Designing a minibinder against Ycf3

The starting design is a helical minibinder of 94 residues: SVEGLSDEELKEKFEKVLKIVKEAKEELEETGGSWGDTEETKGLFQKMEAVIDLFSDLRDIDDDDLSDDTKELKKLVRKNFKEFLTIAMKYLVQ

It sits against photosystem I assembly protein Ycf3 from Methanobacteriaceae, or possibly one domain of it: MSSENKKAGKLNNEGILFFNNGQFEEALKRYNNALDEDPDFLEAWNNKGNVLKAMGLHEEALKAFDKGISVEPENPNPWINKGTVYYELQMFNDAVECFQEAIQLDPKSTVALTNKGAALGNLGKHEEALKCFEEALKIDPDDINAQTNKKILVDFLKEENP

The two are predicted to dock like this:
Amino acid sequence: MSSENKKAGKLNNEGILFFNNGQFEEALKRYNNALDEDPDFLEAWNNKGNVLKAMGLHEEALKAFDKGISVEPENPNPWINKGTVYYELQMFNDAVECFQEAIQLDPKSTVALTNKGAALGNLGKHEEALKCFEEALKIDPDDINAQTNKKILVDFLKEENP
Amino acid sequence: SVEGLSDEELKEKFEKVLKIVKEAKEELEETGGSWGDTEETKGLFQKMEAVIDLFSDLRDIDDDDLSDDTKELKKLVRKNFKEFLTIAMKYLVQ
């Protein structure tokens, strides 16, 4: 393995430390330096996308996650992260498409299932949303995210049809 | 906890829940996903559940058991609770 891979790993780890400290510009610089050393470093692309999202730079975050998809097309994580950007933008149809891609790559991802359900709920597709939450709970009955998503949707429906 | 309460006692509970729901709605709009304590996702969902639980006991009271004034207050609480849930749904992604 080349020394450049070890250098990229160290730079990425520095970026994580800065990100956890809330120092987003310093984190972004470290992730960019890691990607200069290894442009195929998926973790660094995902970390770059997540810090850009935290900075409110959504178009740039989407581009970073697209690079992650091209680097590792079988990895569901860049799809999940891309979907969360669309979700924050309230572009729920685009979010569903991203989460569905992640589910096709990993059908047991409770994160992707729950997030798809949340996006569907915001679209008013309530039966489809409930199916997503229930499928996630079949995989992990203790998933607090899926439990809470389901509870909120059920309570919303009770107030819509009292 | 709500069994045997007079109409005036129920009205007071609806007024308290209305205030809390309005404050929760405003705070969630201002802070977004950081609403709650220092524990990120766990704090957010725990706080949402607390708001949901405040209304759950009151929701099932038969409207026929309420005075006209208390019935109107219940409708206002339900409206604000639905609005809170609509906003909360925007922050459920992980």
């Amino acid at each position: 393995m080349s020394s450049e891979n070890k250098k990229a790993g160290k730079l990425n780890n520095e970026g994580i430390l800065f990100f956890n400290n809330g120092q987003f510009e310093e984190a972004l610089k470290r992730y960019n330096n890691a990607l200069d050393e290894d442009p195929d470093f998926l973790e660094a692309w995902n970390n770059k996308g997540n810090v850009l999202k935290a900075m409110g730079l959504h178009e740039e975050a989407l581009k970073a996650f697209d690079k992650g998809i091209s680097v590792e097309p079988e990895n569901p994580n860049p799809w999940i992260n891309k979907g969360t950007v669309y979700y924050e933008l309230q572009m729920f149809n685009d979010a569903v498409e991203c989460f569905q891609e992640a589910i096709q790559l990993d059908p047991k991802s409770t994160v992707a299932l729950t997030n798809k359900g949340a996006a569907l709920g915001n679209l008013g597709k309530h039966e489809e949303a409930l199916k997503c939450f229930e499928e996630a709970l079949k995989i992990d009955p203790d998933d607090i995210n899926a439990q809470t998503n389901k509870k909120i949707l059920v309570d919303f429906l009770k107030e819509e049809n009292p | 906890s709500v069994e045997g309460l007079s109409d005036e006692e129920l009205k007071e509970k609806f007024e308290k829940v209305l205030k809390i729901v309005k404050e929760a709605k405003e705070e969630l709009e201002e802070t977004g996903g950081s609403w709650g304590d220092t524990e990120e996702t766990k704090g957010l969902f725990q706080k949402m559940e607390a708001v949901i639980d405040l209304f759950s006991d009151l929701r099932d009271i038969d409207d026929d058991d309420l005075s006209d004034d208390t019935k109107e207050l219940k409708k206002l609480v339900r409206k604000n609770f639905k609005e809170f849930l609509t906003i909360a749904m925007k922050y459920l992604v992980q």

Every structure and every effect on binding here is computed rather than measured.

On the binder's second helix, Phe45 rests against target Asn145 and Thr148, Glu49 hydrogen-bonds to that threonine, and Arg59 forms salt bridges with target Asp155 and Glu159. On the third, Arg78 and Phe81 also meet target Glu159, while Leu85 and Met89 lie against target Phe156. The tail, ending in Val93 and Gln94, reaches target Asn115. Each step alters the parent sequence, meaning the best design so far, and all substitutions are in the binder.

Q: Does changing leucine 85 to isoleucine and methionine 89 to glutamine give a variant that outperforms the parent sequence?

A: No, it is predicted to underperform badly. Gln89 keeps the backbone hydrogen bonds to target Tyr87 and Asn122 but loses methionine's packing against target Gly121, Asn122, Ile152 and Phe156. Ile85 trades target Asp155 for Ile152. A polar amide probably suits this largely nonpolar patch poorly, though either substitution could contribute.

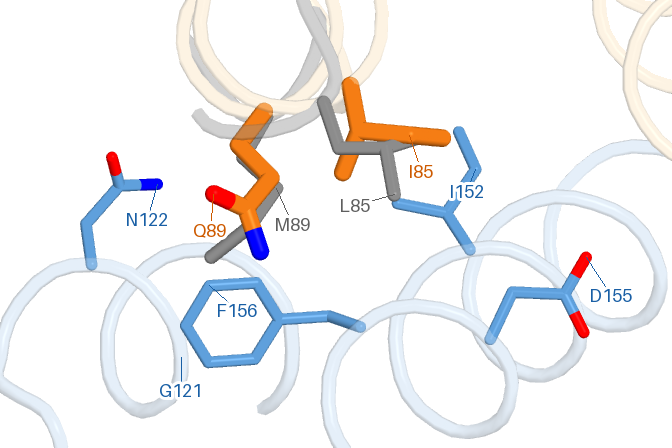
Leucine 85 to isoleucine and methionine 89 to glutamine, with old side chains gray, new ones orange, and target Gly121, Asn122, Ile152, Asp155 and Phe156 blue. The close-ups each come from a single predicted structure, whose polar contacts are dashed; the text goes by what most predictions agree on, which may be fewer bonds.

Q: Is lysine 82 to proline with glutamine 94 to tyrosine enhancing, neutral or detrimental for affinity?

A: Strongly detrimental, as modelled. Tyr94 loses glutamine's hydrogen bond to target Asn145. Pro82 still touches target Glu159, but proline lacks the backbone hydrogen a helix relies on. Distortion might explain why binder Phe45, Phe81 and Met89 also lose some packing.

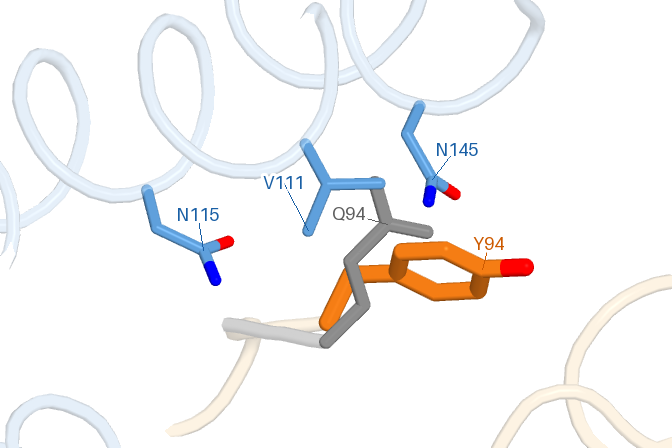
Glutamine 94 to tyrosine, with target Val111, Asn115 and Asn145.

Q: Do glutamate 49 to arginine and leucine 85 to arginine weaken or strengthen the binder's grip?

A: They weaken the predicted grip. Arg49 hydrogen-bonds to target Gln147 instead of Thr148, and Arg85 gains a salt bridge with target Asp155. However, binder Met89 loses target Asn122, and binder Phe81 loses target Glu159. Placing a charge against target Ile152 and Phe156 may cost more than the bridge returns.

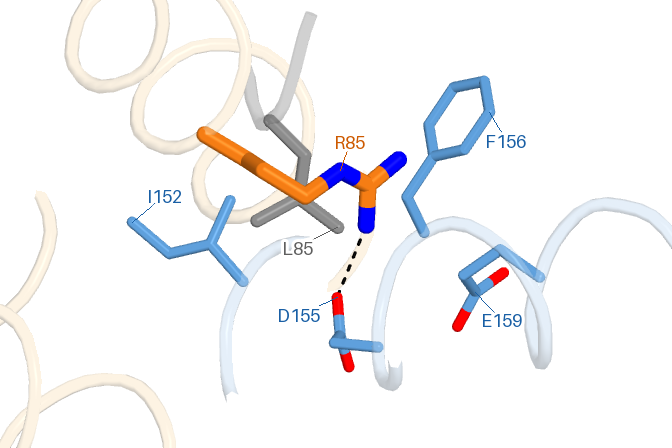
Leucine 85 to arginine, with target Ile152, Asp155, Phe156 and Glu159.

Q: Does phenylalanine 55 to methionine improve recognition of the target?

A: No, computed recognition is about the same. Either side chain only grazes target Glu159, so there seems little to gain or lose. The parent sequence stays.

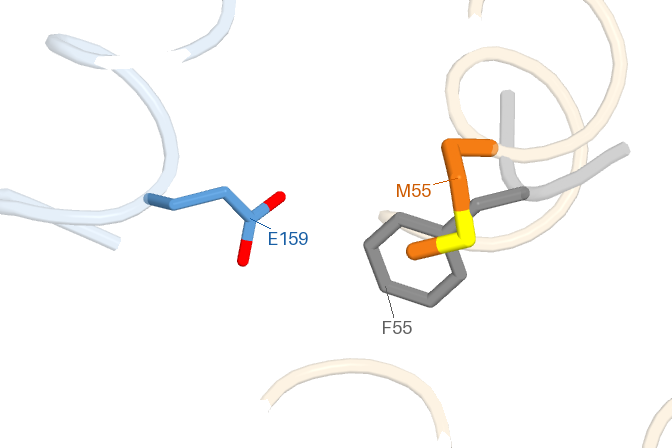
Phenylalanine 55 to methionine, with target Glu159.

Q: Is it fair to say that arginine 78 to threonine with alanine 88 to valine outperforms the parent sequence?

A: No, it is expected to bind less well. Val88 makes fuller contact with target Ile152, but the short Thr78 gives up the salt bridge to target Glu159 and the packing against target Pro162. Binder Arg59 also loses its bridge to target Asp155. The lost charge pairing plausibly outweighs the added packing.

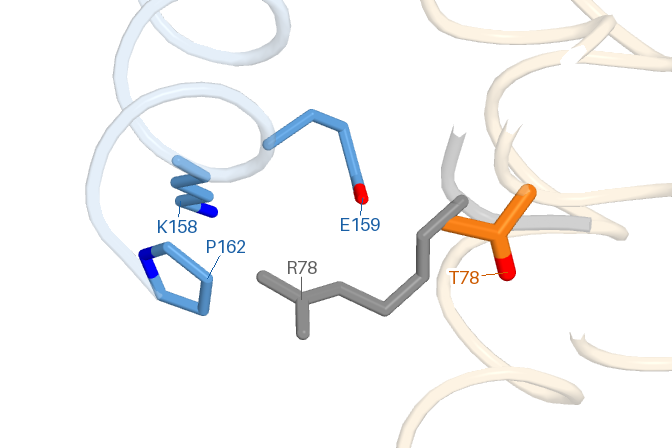
Arginine 78 to threonine, with target Lys158, Glu159 and Pro162.

Q: How should we classify phenylalanine 45 to leucine with glutamate 49 to leucine: enhancing, neutral or detrimental?

A: Enhancing for predicted affinity, and both substitutions enter the parent sequence. Leu45 keeps target Thr148 while letting go of Asn145. Leu49 replaces a hydrogen bond to that threonine with packing, and still lies against target Lys151. Threonine's methyl group and lysine's hydrocarbon stem may favor a nonpolar neighbor, although we cannot divide the credit between the leucines.

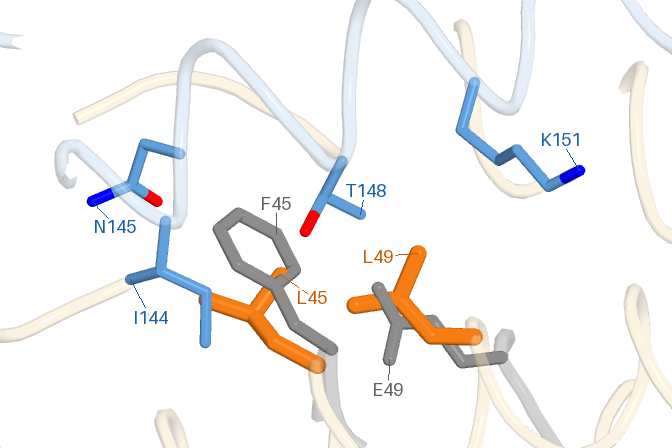
Phenylalanine 45 to leucine and glutamate 49 to leucine, with target Ile144, Asn145, Thr148 and Lys151.

Q: Would leucine 49 to phenylalanine with leucine 92 to lysine loosen or tighten the grip?

A: The modelled grip loosens greatly. Phe49 keeps leucine's partners, while Lys92 stays against target Asn149 but loses the parent's backbone hydrogen bond to target Tyr87. The ring's bulk or the new charge may be unwelcome, but these modest contact changes do not fully explain so large a drop.

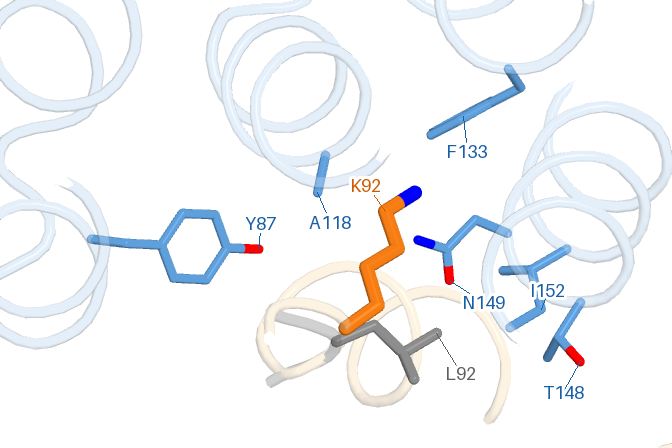
Leucine 92 to lysine, with target residues including Tyr87, Asn149 and Ile152.

Q: Does phenylalanine 81 to tyrosine confer improved recognition?

A: Yes, predicted recognition improves, and Tyr81 is carried forward. The ring still rests against target Asp155 and Glu159, and the residue now also hydrogen-bonds to that aspartate. Because a hydroxyl is the only addition, its pairing with the carboxylate is the likely reason.

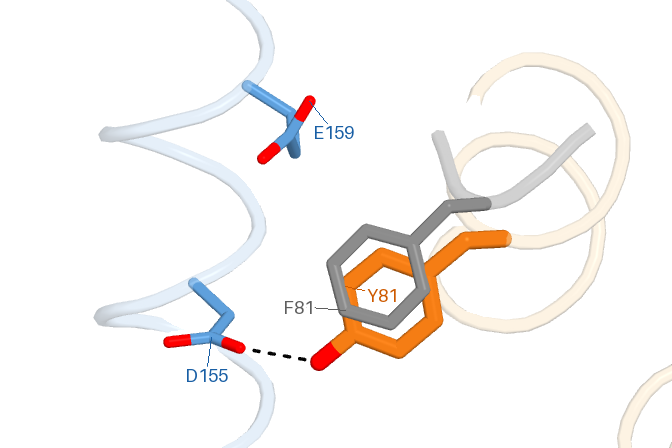
Phenylalanine 81 to tyrosine, with target Asp155 and Glu159.

Q: Does a variant with alanine 88 to aspartate and methionine 89 to proline outperform the parent sequence?

A: No, its predicted binding is far worse. In the parent, both residues touch target Ile152, and Met89 also reaches target Phe156. The variant cannot be placed reliably, so its contacts are unknown. A charge beside a nonpolar patch and a proline within a helix are both plausible causes.

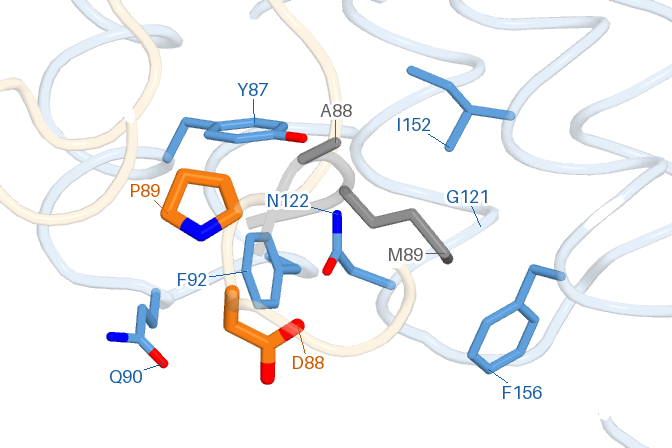
Alanine 88 to aspartate and methionine 89 to proline, laid onto the parent's pose, with target residues including Tyr87, Asn122, Ile152 and Phe156.

Q: Is arginine 59 to glutamine with leucine 85 to isoleucine enhancing, neutral or detrimental?

A: Severely detrimental to computed affinity. Neutral Gln59 loses the salt bridges to target Asp155 and Glu159, and binder Phe55 and Tyr81 stop packing against that glutamate. Binder Asp53 gains a bridge to target Lys151, apparently too little to compensate. Ile85 keeps leucine's partners, which points toward the missing arginine without isolating it.

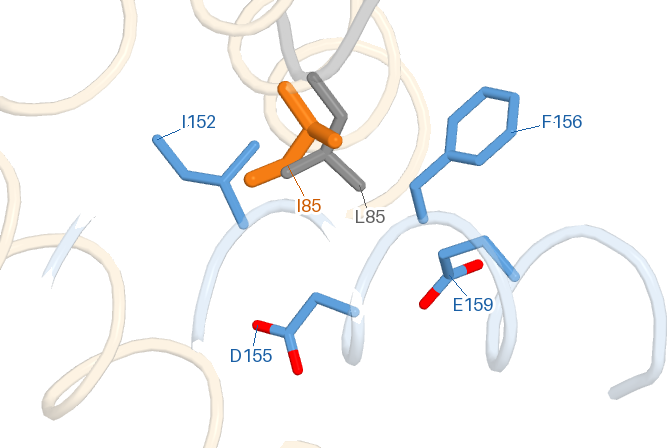
Leucine 85 to isoleucine, with target Ile152, Asp155, Phe156 and Glu159.

Q: Can you say whether arginine 59 to glutamine with tyrosine 81 to alanine weakens or strengthens the grip?

A: It weakens the predicted grip sharply. Gln59 offers a hydrogen bond to target Glu159 in place of the salt bridges, and Ala81 makes no lasting contact. Target Asp155 thus loses both the arginine and the tyrosine, which probably leaves this acidic stretch poorly held.

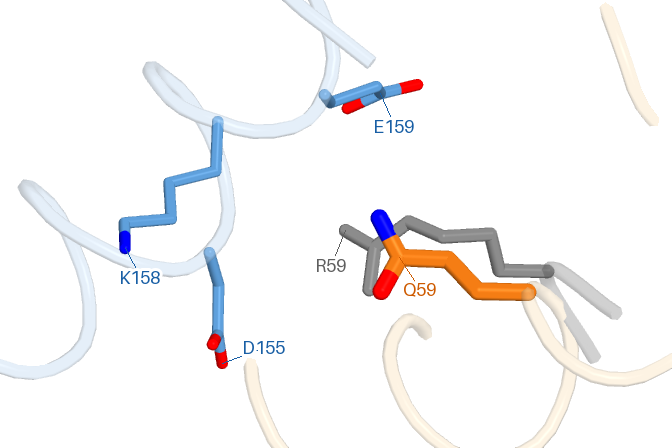
Arginine 59 to glutamine, with target Asp155, Lys158 and Glu159.

Q: Do alanine 24 to isoleucine and threonine 86 to glutamate improve recognition?

A: Yes, modelled recognition improves, and both join the parent sequence. Thr86 only brushes target Phe156, whereas the longer Glu86 packs against it. Position 24, on the binder's first helix, has no persistent target contact before or after. Isoleucine might support the binder's own fold, but the two effects are not separated.

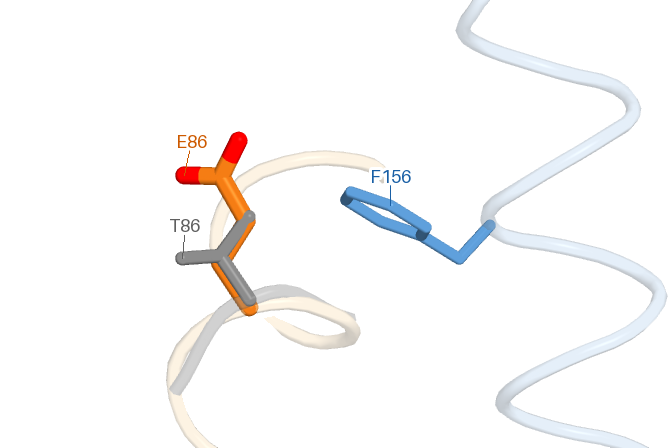
Threonine 86 to glutamate, with target Phe156.

Q: Can we say that valine 93 to isoleucine outperforms the parent sequence?

A: No, predicted performance is on par. Ile93 keeps target Tyr87 and Asn115, and with its extra carbon also reaches target Phe99. An added contact need not bring a benefit, and valine stays.

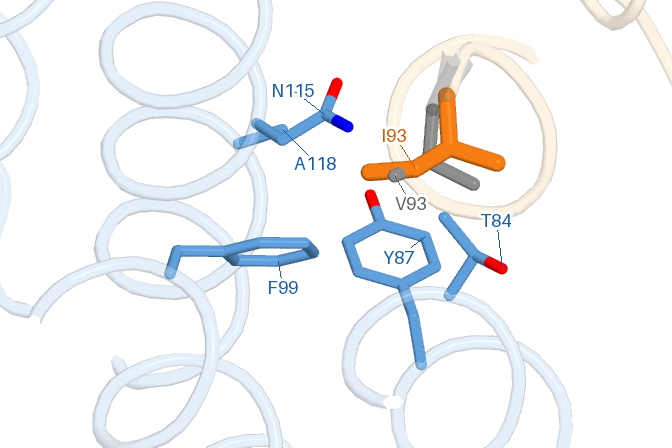
Valine 93 to isoleucine, with target Thr84, Tyr87, Phe99, Asn115 and Ala118.

Q: Would you call alanine 88 to glycine with valine 93 to isoleucine enhancing, neutral or detrimental?

A: Neutral for expected affinity. Ile93 again reaches target Phe99, while Gly88 loses most of alanine's contact with target Ile152. Since the isoleucine alone changes little, alanine's methyl group appears dispensable here. Neither substitution is kept.

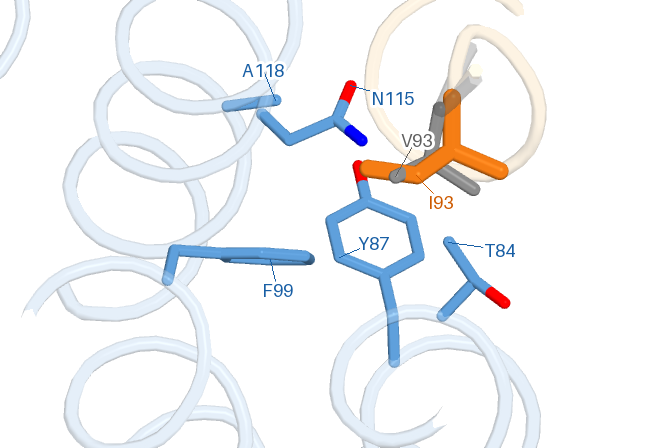
Valine 93 to isoleucine, with target residues including Tyr87, Phe99 and Asn115.

Q: Do arginine 59 to tyrosine and leucine 85 to tyrosine weaken or strengthen the hold on the target?

A: They greatly weaken the computed hold. No dependable arrangement emerges, so we can only reason from the parent. Tyrosine cannot replace arginine's charge beside target Asp155 and Glu159, and a ring at binder position 85 may crowd target Ile152 and Phe156.

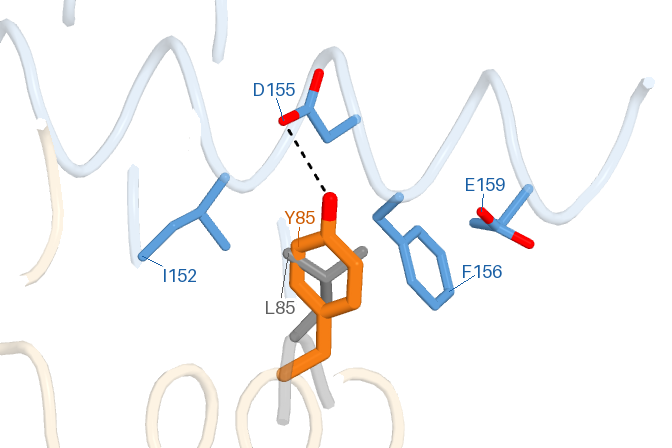
Leucine 85 to tyrosine, with target Ile152, Asp155, Phe156 and Glu159.

Q: Does leucine 49 to asparagine with lysine 90 to tyrosine confer improved recognition?

A: No, predicted recognition worsens. Asn49 hydrogen-bonds to target Thr148 and Lys151 but loses leucine's packing against target Ile144 and Lys151. Tyr90 settles against target Gln90 and Phe92, where lysine makes only glancing contacts. The new hydrogen bonds must compete with water and may not repay the lost nonpolar contact, though the tyrosine could share responsibility.

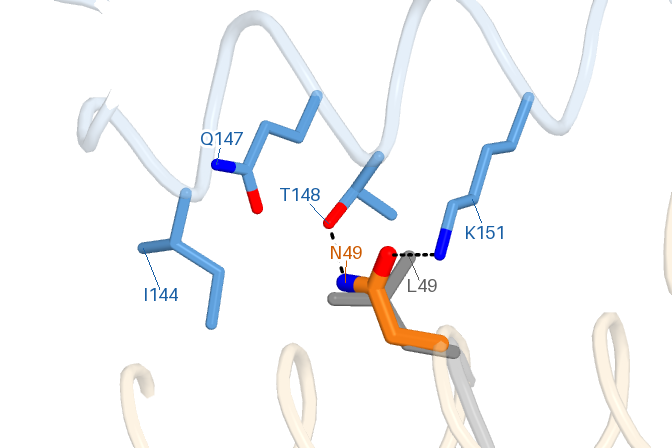
Leucine 49 to asparagine, with target Ile144, Gln147, Thr148 and Lys151.

Q: Does leucine 49 to arginine with tyrosine 81 to proline outperform the parent sequence?

A: No, it is predicted to fall far short, and its placement is too uncertain to assign contacts. Proline removes the ring and hydroxyl that meet target Asp155 and may disrupt the binder's third helix. Arg49 could also bring a repelling charge near target Lys151.

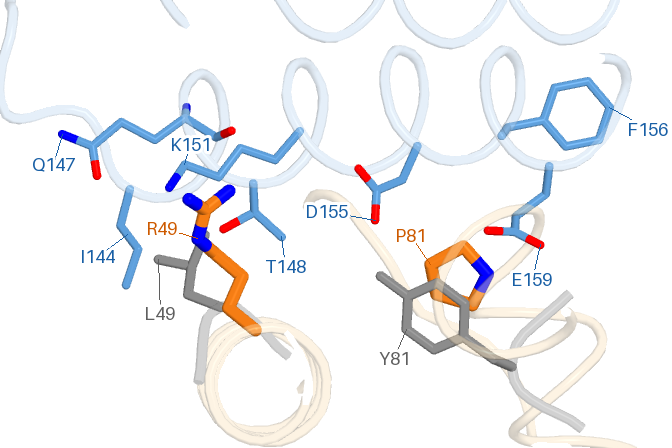
Leucine 49 to arginine and tyrosine 81 to proline, laid onto the parent's pose, with target residues including Thr148, Lys151, Asp155 and Glu159.

Q: Does leucine 54 to glutamate improve recognition of the target?

A: No, computed recognition is essentially unaffected. Neither residue keeps up a contact with the target, which probably explains why so large a chemical change matters so little. Leucine stays.

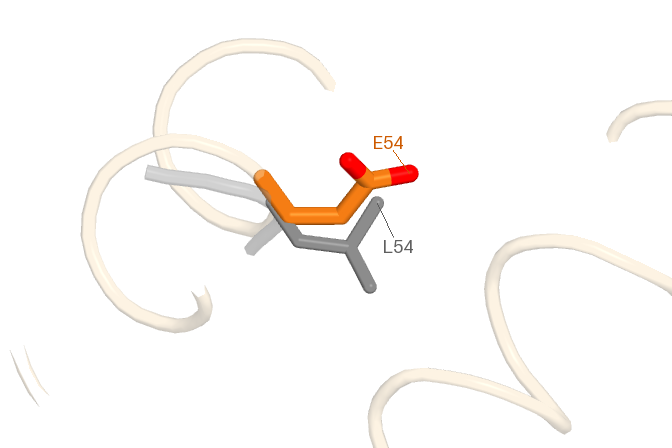
Leucine 54 to glutamate, with no target residue close enough to be drawn.

The best design overall carries alanine 24 to isoleucine, phenylalanine 45 to leucine, glutamate 49 to leucine, phenylalanine 81 to tyrosine and threonine 86 to glutamate. It is predicted to bind far better than the start, and its interface is modelled with confidence.

Its sequence is: SVEGLSDEELKEKFEKVLKIVKEIKEELEETGGSWGDTEETKGLLQKMLAVIDLFSDLRDIDDDDLSDDTKELKKLVRKNYKEFLEIAMKYLVQ

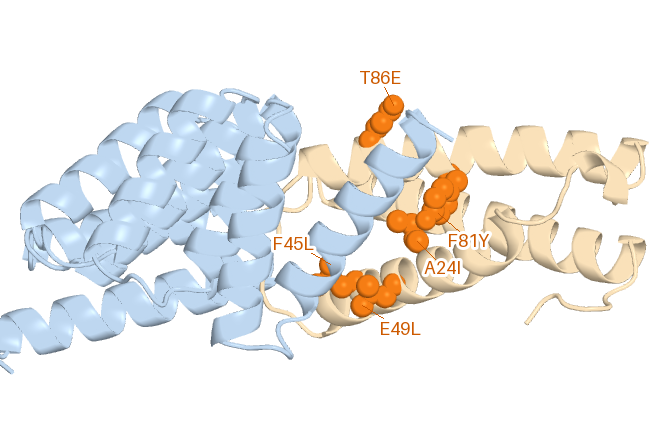
The whole final complex, with the target pale blue, the binder pale orange, and side chains that differ from the start as orange spheres.

So what does this target want from a binder? At target Asp155 and Glu159, the predictions favor positive charge and hydrogen-bond donors: arginines at binder positions 59 and 78, and tyrosine at 81. The tyrosine has the cleanest support, since its gain comes from a single substitution.

Around target Ile144, Thr148 and Lys151, they favor medium-sized nonpolar side chains, with leucine at binder positions 45 and 49. At target Ile152 and Phe156, they favor keeping binder Leu85 and Met89. Binder Glu86 adds packing there, though its benefit is seen only together with Ile24. In the binder's tail, valine and isoleucine serve about equally at 93, and Gln94 supplies hydrogen bonds to target Asn115 and Asn145.

The predictions argue against proline in the binder's third helix, removing its interface arginines, shrinking Tyr81, and putting polar, charged or bulkier residues in place of its Leu49, Leu85, Met89 or Leu92. Those warnings all come from paired substitutions, so the overall pattern is firmer than the blame on any one residue.